User: The target is pentaxin from Ciona savignyi.

Target sequence: MTSNIDLNVDGSLVTAFVVYRLDSFPGGHEHFQNGLFGNDNFGWDKFVCFTTRKDLLISGVDSANKHIKLSTFLNTTNPSSIGTWKVLSVQWNVNAPGYSSVWYNGKLLARFSSYAVEADTKVALGDVSTFHNVPLNGAIGEFVMYRNRYITDSSMIKHHEYFMKKWKISE

Starting binder: MKVRVVIIDENVSEDDLSILKEALEVAEEDIIESVKVIEKDGKKFVRYRLRDEDGKIRIIERPLKKD

Backbone model:
């Protein structure tokens, strides 16, 4: 299932939460699969998807259209597991190198630097943009986006606990 | 299958989760396009701008929680 919703993303500080479930990874040779969300800007900005190896891929794009990839190997966490609801969040903080973060089921997975800035672009749900065909084989339960608002680590944890209780997510 | 979509693009309080919980309660099935703090006669309210399935806009205002 995919859904394209015209939701503008503005800028240098964006935090997104997604409650999602993966149902399959399609076979074949596609490098990117199961797009959760992302914006279209003709220069690539912020998105989250998976790879054919079931890695979590988090991307950001600087003003020179360079792609910043963040891949985590998740032997100890299972963002790519099939058939369960999950909470993932990413905070892109362009003005604070090293303070961008990705969280899964209440746990910090990684910190990174993002230089991706986009103004007045729409967000696709269940894909990485309105133009790429990286459809989610699964479902999205909730999507929440904060713009121009820093979410502290403690608030991040509380948000994850809220969604995990609501969606009966245990780990 | 429903998708609950909320965009919060202003700092309306230090308790982000309380604002989110109220937004999700107010929205039902609608998309929340914005959440803003407004002031009327020295009192603060939270204004929710909602879009329904037909694309029609609804405005709901509730008193700002002080806790």
């Amino acid at each position: 299932m995919t859904s394209n919703i015209d939701l503008n993303v503005d800028g240098s500080l964006v935090t997104a939460f997604v409650v999602y479930r993966l149902d399959s990874f399609p076979g074949g040779h596609e490098h990117f699969q199961n797009g959760l969300f992302g914006n279209d800007n003709f220069g690539w900005d912020k998105f989250v998807c998976f790879t054919t190896r079931k890695d979590l891929l988090i991307s950001g794009v600087d003003s020179a259209n360079k792609h910043i990839k963040l891949s985590t190997f998740l032997n100890t966490t299972n963002p790519s597991s099939i058939g369960t609801w999950k909470v993932l969040s990413v905070q892109w903080n362009v003005n604070a190198p090293g303070y961008s973060s990705v969280w899964y089921n209440g746990k910090l997975l990684a910190r990174f630097s993002s230089y991706a800035v986009e103004a007045d672009t729409k967000v696709a749900l269940g894909d990485v943009s309105t133009f790429h065909n990286v459809p989610l084989n699964g479902a999205i339960g909730e999507f929440v986006m904060y713009r121009n608002r820093y979410i502290t680590d403690s608030s991040m944890i509380k948000h994850h606990e809220y969604f995990m209780k609501k969606w009966k997510i245990s780990e | 299958m429903k998708v609950r979509v909320v965009i919060i693009d202003e700092n309306v309080s230090e308790d982000d989760l309380s604002i989110l919980k109220e937004a999700l309660e107010v929205a039902e099935e609608d998309i929340i396009e914005s959440v803003k703090v407004i002031e009327k006669d020295g009192k603060k309210f939270v204004r929710y701008r909602l879009r329904d399935e037909d694309g029609k806009i609804r405005i709901i205002e509730r008193p700002l929680k002080k806790d």

All structures and outcomes here are computed predictions, not experimental measurements.

Is E10K/V12T/D16L/L24K something I'd regret ordering, binding-wise?

Reply: Probably; predicted binding gets worse, and the binder cannot be placed reliably. Binder D16 originally forms a salt bridge with target R149, which leucine cannot do, and L24K puts a charge against target Y162. Either could hurt, though the substitutions are not separated. The starting design remains the running best.

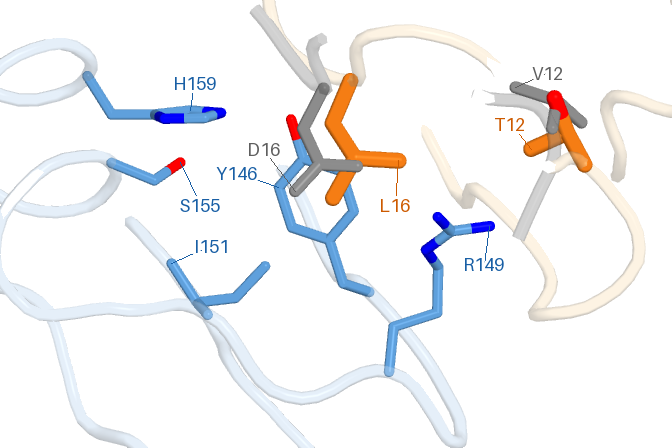
D16L and V12T near target Y146 and R149, with old side chains gray, new ones orange and target residues blue. Each close-up shows one of several predicted models, with close polar atoms joined by dashes; the discussion ignores those that don't recur across predictions.

User: If V6A/E10D/E14D/L64Y were adopted, would it be worth keeping?

Reply: Yes, predicted binding improves, making this the running best. Binder A6 loses valine's contact with target V144 but keeps the backbone hydrogen bonds to F143 and M145. Binder D10 gains a backbone hydrogen bond to target R149. Where E14 only grazes R149, D14 forms a salt bridge with it and hydrogen bonds with target S155. Y64 stays off the interface. The shorter acids may fit better, but no substitution earns sole credit.

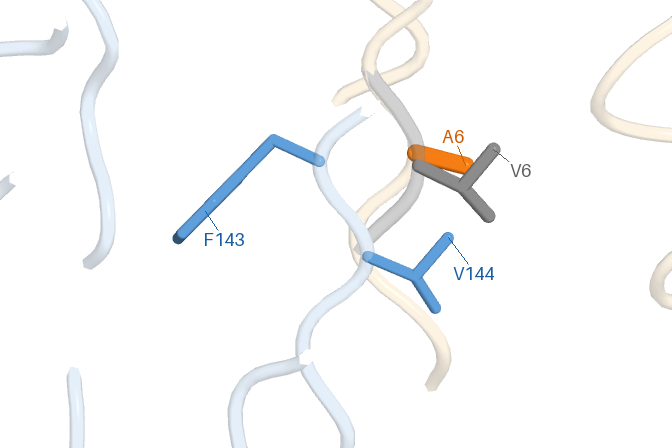
V6A beside target F143 and V144.

User: Does V26L make this binder stickier to the target?

Reply: Yes, much stickier in the prediction, and it joins the running best. Neither valine nor leucine at this helix position makes lasting target contact, so contacts don't explain the gain. Leucine favors helices more than valine does and might steady the binder's fold.

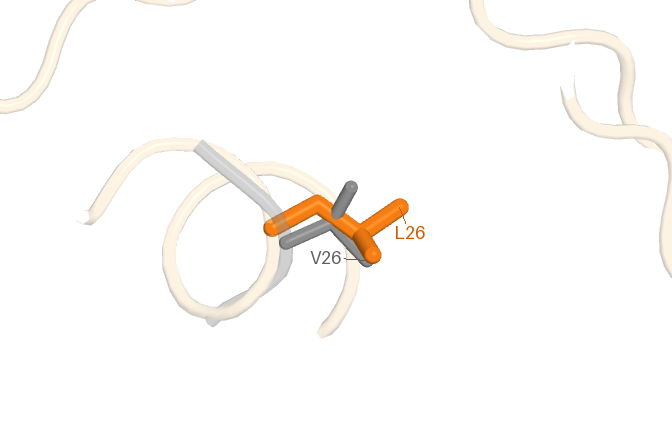
V26L, with no target residue close enough to draw.

User: Is A6S/D10L/K21E/L24F predicted to bind less well than the running best?

Reply: Yes, far weaker binding is predicted, with no dependable placement, so it is dropped. In the running best, binder L24 nestles among target E142, V144, Y162 and F163, where phenylalanine may be too bulky. K21E also reverses a charge beside target Y162, while the other substitutions alter residues bonded to the target through their backbones.

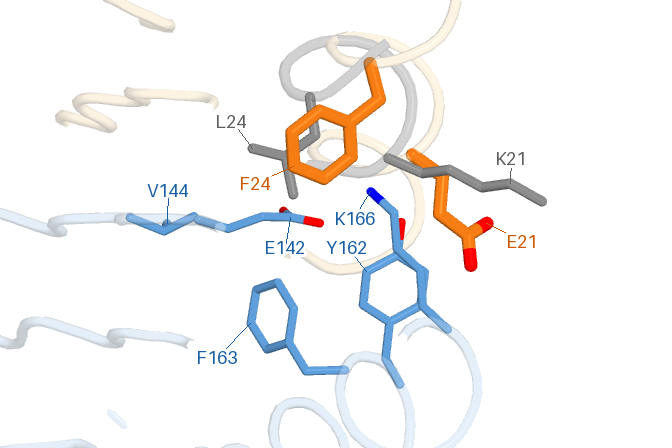
L24F and K21E near target V144, Y162 and F163.

User: I'm worried I7T/D15S/L17V/L24V might wreck binding. Should I be?

Reply: Yes, binding is predicted to worsen sharply, and the running best stands. Binder T7 loses isoleucine's contact with target M145, and S15 lacks D15's backbone hydrogen bond to target K158. V17 still reaches target H159 and Y162, but V24 withdraws from most of leucine's site. Smaller side chains probably leave nonpolar surface uncovered.

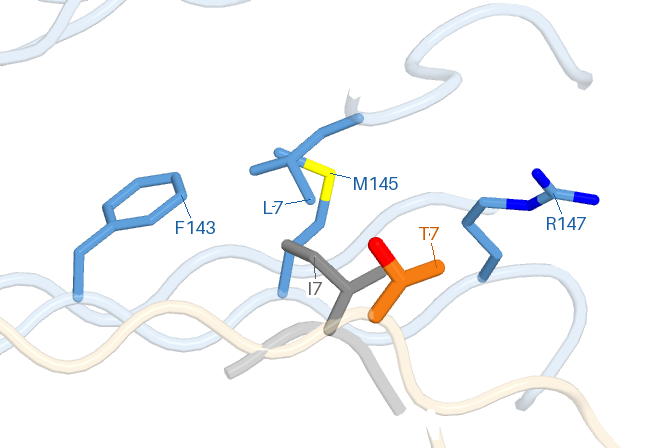
I7T beside target F143, M145 and R147.

User: Would I regret ordering A6T/V12I/R51L?

Reply: Probably; predicted binding gets much worse, so it is set aside. The binder shifts, with T6 keeping its backbone bonding to target M145 but not F143. I12 loses V12's backbone hydrogen bond to target R149, and position 51 stays off the interface. Loosened strand pairing may be responsible. Branching at position 6 is not a sufficient explanation, since the starting valine pairs normally.

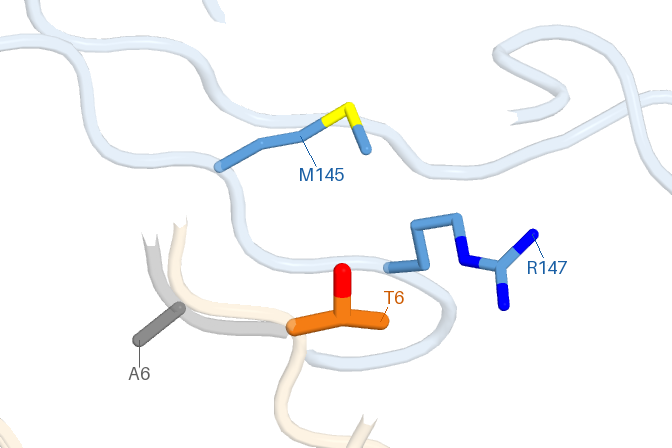
A6T near target M145 and R147, with the old binder laid onto the new pose.

User: Would K66E be worth keeping for binding purposes?

Reply: Not especially; predicted binding barely changes, and K66 stays. This binder tail position has no persistent target contact with either charge.

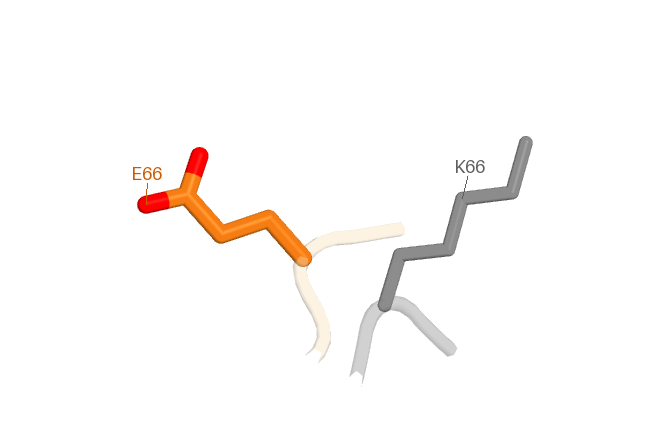
K66E, with no target residue within drawing range.

User: Does M1F make the binder stickier?

Reply: No, it is modelled as about equally sticky and is not kept. Binder M1 rests against target W167, whereas phenylalanine finds no stable partner, suggesting that this contact contributes little.

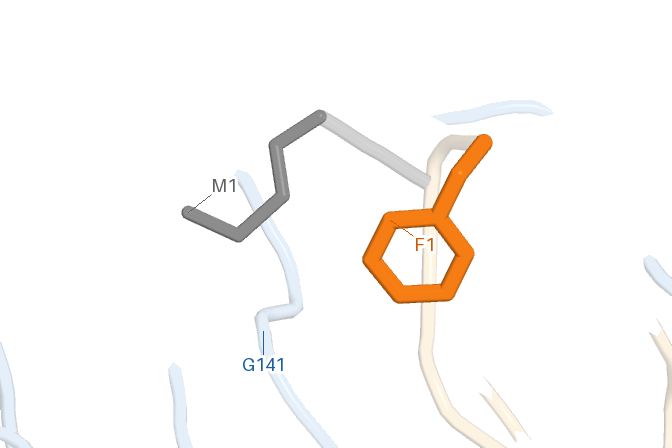
M1F near target G141, with the old binder laid onto the new pose.

User: Is M1S/L17Y/L20I expected to bind less well than the running best?

Reply: Yes, weaker binding is expected, so it is not adopted. Binder S1 loses target W167, Y17 trades target Y162 for K158, and I20 moves from target V144 to Y146. Binder D14 also loses its salt bridge to target R149. Since losing W167 is tolerated with M1F, the reshaped helix face is the likelier cause.

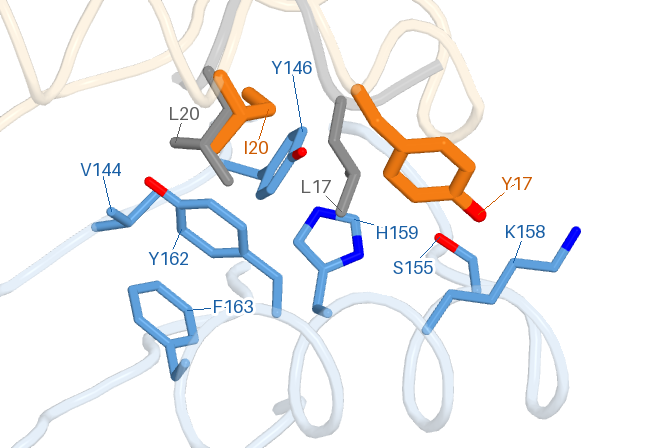
L17Y and L20I among target V144, Y146, K158, H159 and Y162.

User: Should I worry about I7K/N11K/D15E wrecking binding?

Reply: Yes, predicted binding falls steeply, with no trustworthy placement, and the running best holds. Binder I7 lies against target M145 and R147, so lysine would bring positive charge beside an arginine and a nonpolar side chain. That is a plausible cause, though D15E also alters the residue whose backbone bonds to target K158. Binder N11 has no regular contact to lose.

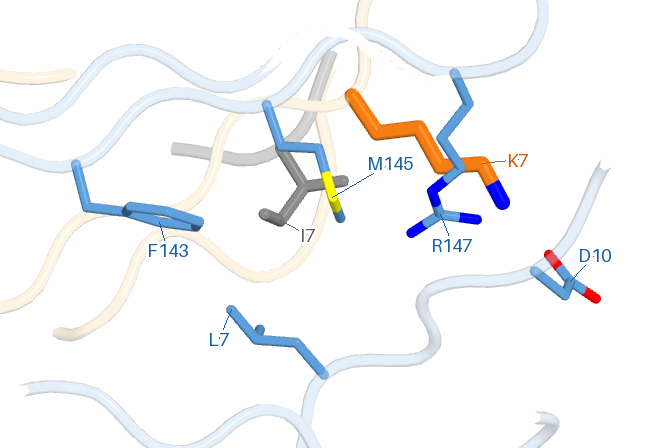
I7K near target M145 and R147, with the variant laid onto the earlier design's pose.

User: Is R4V/V12D/L17T an order I'd regret?

Reply: Probably; predicted binding is far worse, so it is discarded. The binder strand slips by two residues: V4 takes over A6's backbone bonds to target F143 and M145, while K2 replaces R4 opposite target G141. Binder D12 loses target R149, and T17 loses target Y162. Arginine at position 4 may help set the strand's alignment, but it is not tested alone.

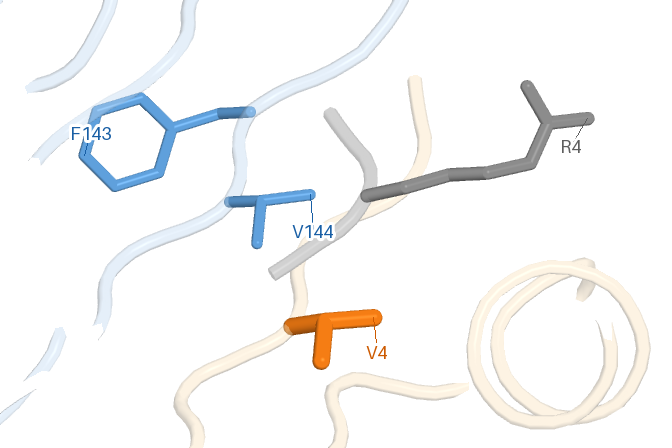
R4V beside target F143 and V144, with the old binder laid onto the new pose.

User: If V3Q were adopted, would it be worth keeping?

Reply: Not especially; computed binding is about the same, so it is passed over. Glutamine keeps valine's contact with target I140 and also reaches target M1, while binder R4 gains a salt bridge to target E142. Extra contacts do not necessarily bring a predicted benefit.

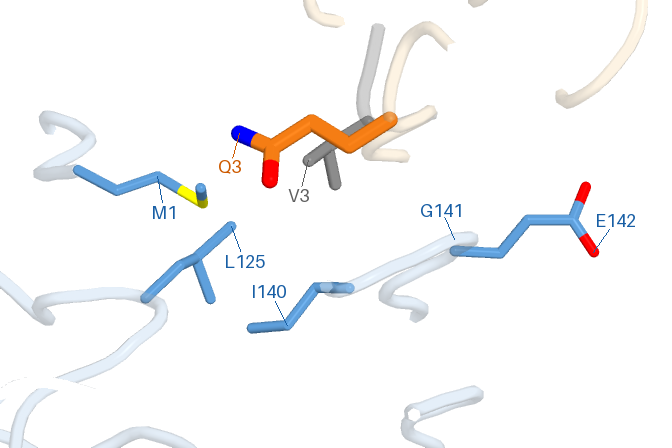
V3Q near target M1 and I140.

User: Does V3A/I8F/D30Y make the binder stickier?

Reply: Yes, it is predicted to be stickier and becomes the running best. Binder A3 still touches target I140, and Y30, like D30, stays off the interface. F8 keeps isoleucine's contacts with target V144 and Y146 and its backbone bonds to M145 and R147. Elsewhere, binder R4 forms a salt bridge with target E142, I7 reaches target F143, and L20 reaches target Y162. The ring may fill its site better, though its share is not isolated.

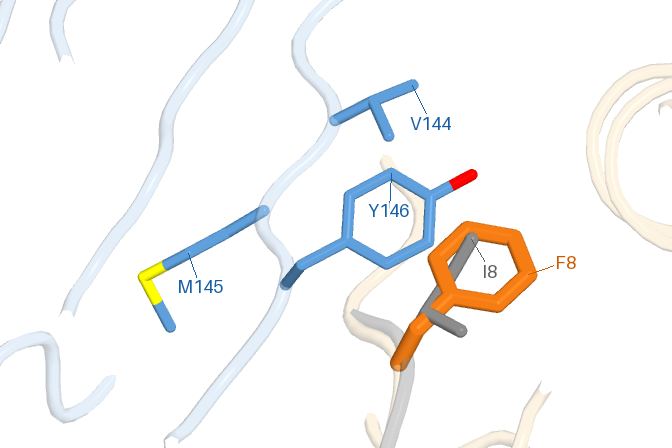
I8F beside target V144, M145 and Y146.

User: Is weaker binding predicted for R4Y/N11R/D14E than for the running best?

Reply: Yes, much weaker binding is predicted, and it is not carried forward. Binder Y4 loses R4's salt bridge to target E142 and backbone bonding to G141. Position 11 only brushes target R149 either way. E14 gives up D14's whole network around target R149 and S155. Glutamate also makes little contact here in the starting design, suggesting that length matters as well as charge.

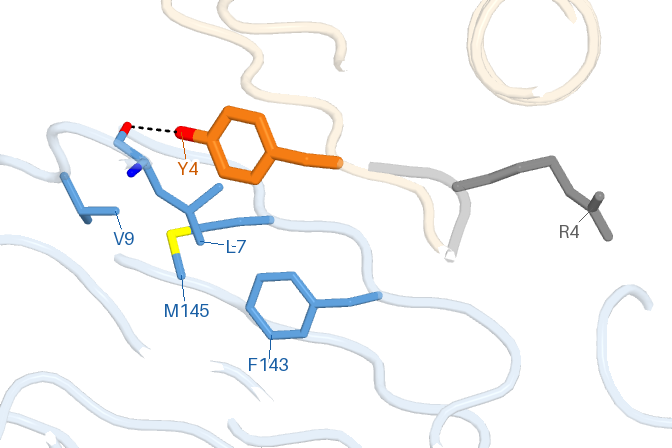
R4Y near target F143 and M145, with the old binder laid onto the new pose.

User: I'm worried about N11Y/L17Y/L24N. Should I be?

Reply: Yes, binding is predicted to deteriorate greatly, with no reliable arrangement, so the running best stays. Binder L24 covers target V144, Y162 and F163, a nonpolar patch poorly suited to asparagine. Tyrosine may also crowd L17's site by target K158, H159 and Y162. Binder N11 has only a glancing contact to lose.

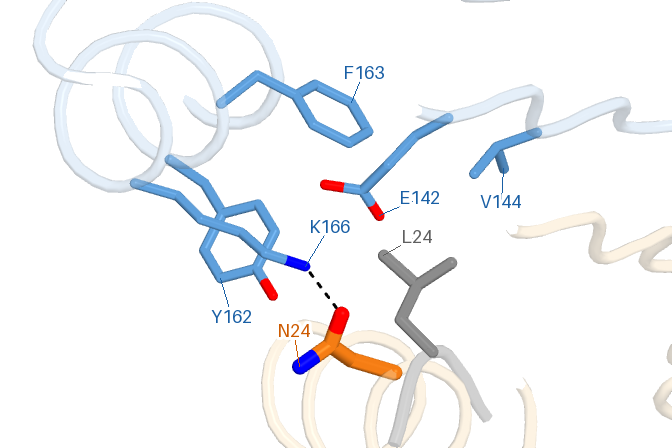
L24N among target V144, Y162 and F163.

User: Would I regret ordering D10T/D14Y/D15A?

Reply: Probably; predicted binding gets worse, and all these aspartates stay. Binder T10 retains the backbone bond to target R149 but loses N148, while A15 only skims target K158. Y14 touches target I151 and S155 and hydrogen bonds to the Y150 backbone, but cannot replace the R149 salt bridge. Removing acids near the target's basic residues plausibly contributes.

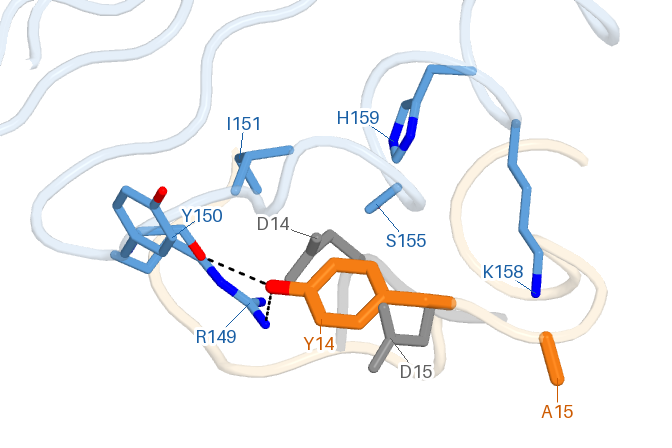
D14Y and D15A near target R149, S155 and K158, with the old binder laid onto the new pose.

User: Would E33T be worth adopting?

Reply: Not especially; predicted binding hardly moves, so E33 remains. This binder glutamate only grazes target R147, and losing that contact with threonine seems to cost little.

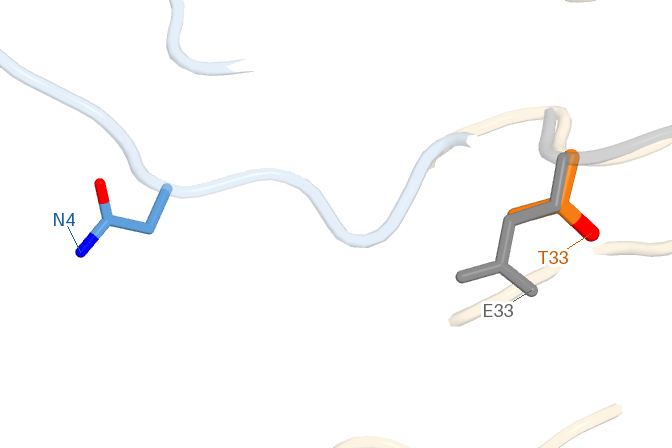
E33T near target N4.

User: Does F8Y/L24K/E33L make the binder stickier?

Reply: No, it is predicted to be far less sticky, cannot be positioned with confidence, and is dropped. F8Y adds a hydroxyl beside target V144 and Y146, and L24K puts a charge into the patch around target Y162 and F163. Both probably work against nonpolar packing, while binder E33 looks dispensable given E33T.

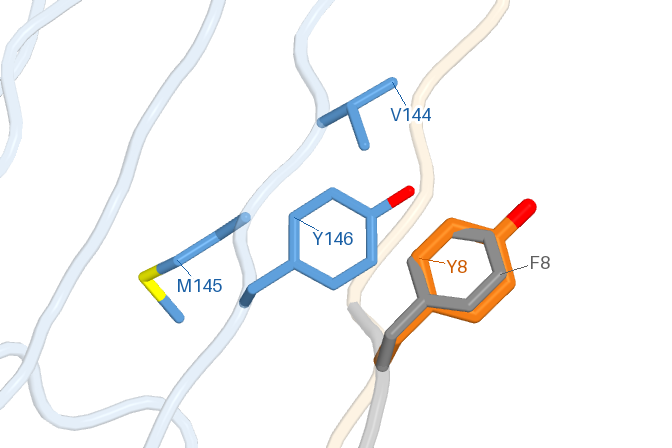
F8Y beside target V144, M145 and Y146.

User: Is A3V/A6V/F8I expected to bind less well than the running best?

Reply: No, comparable binding is expected, and the running best is retained. Binder V3 keeps target I140 and adds target M1, while V6 and I8 preserve the backbone pairing. I8 still touches target Y146 but loses V144. Restoring these starting residues together costs little, which cautions against crediting F8 alone for the earlier gain.

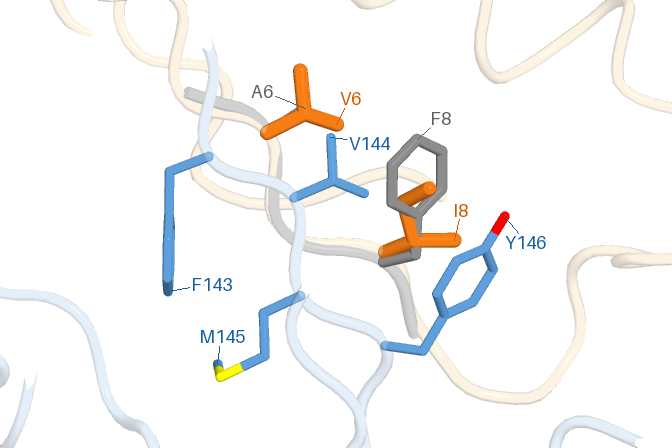
F8I and A6V along target F143, V144, M145 and Y146.

User: Which design comes out best overall, and what does this target want?

Reply: The best carries V3A/V6A/I8F/E10D/E14D/V26L/D30Y/L64Y. It is predicted to bind far better than the starting design, with a confidently modelled interface.

Final binder: MKARVAIFDDNVSDDDLSILKEALELAEEYIIESVKVIEKDGKKFVRYRLRDEDGKIRIIERPYKKD

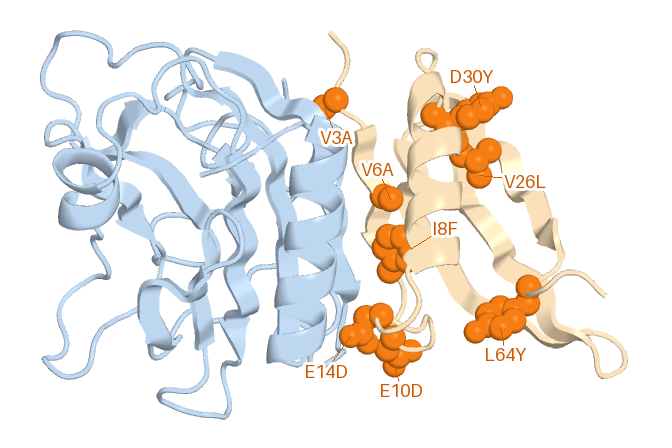
The final complex, with the target pale blue, the binder pale orange and side chains that differ from the start as orange spheres.

The predictions favor a binder strand whose positions 4, 6 and 8 pair with the backbone of target G141 through R147. They favor arginine at 4 near target E142, alanine or valine at 6, isoleucine at 7 against target M145, and phenylalanine or isoleucine at 8 against target Y146.

In the following binder loop, they favor aspartate at 14, engaging target R149 and S155, with backbone bonds from positions 10 and 12 to target R149 and from 15 to target K158. On the binder helix, they favor leucines at 17, 20 and 24, covering target V144, H159, Y162 and F163. Leucine at 26 brings a large predicted gain without direct contact, while binder positions 1, 3, 33 and 66 tolerate the single substitutions tried.

The predictions disfavor polar or charged residues at binder 7 and 24, resizing the interface leucines, replacing D14 and disturbing the strand alignment. These warnings come from combined substitutions, so each position's individual share remains uncertain.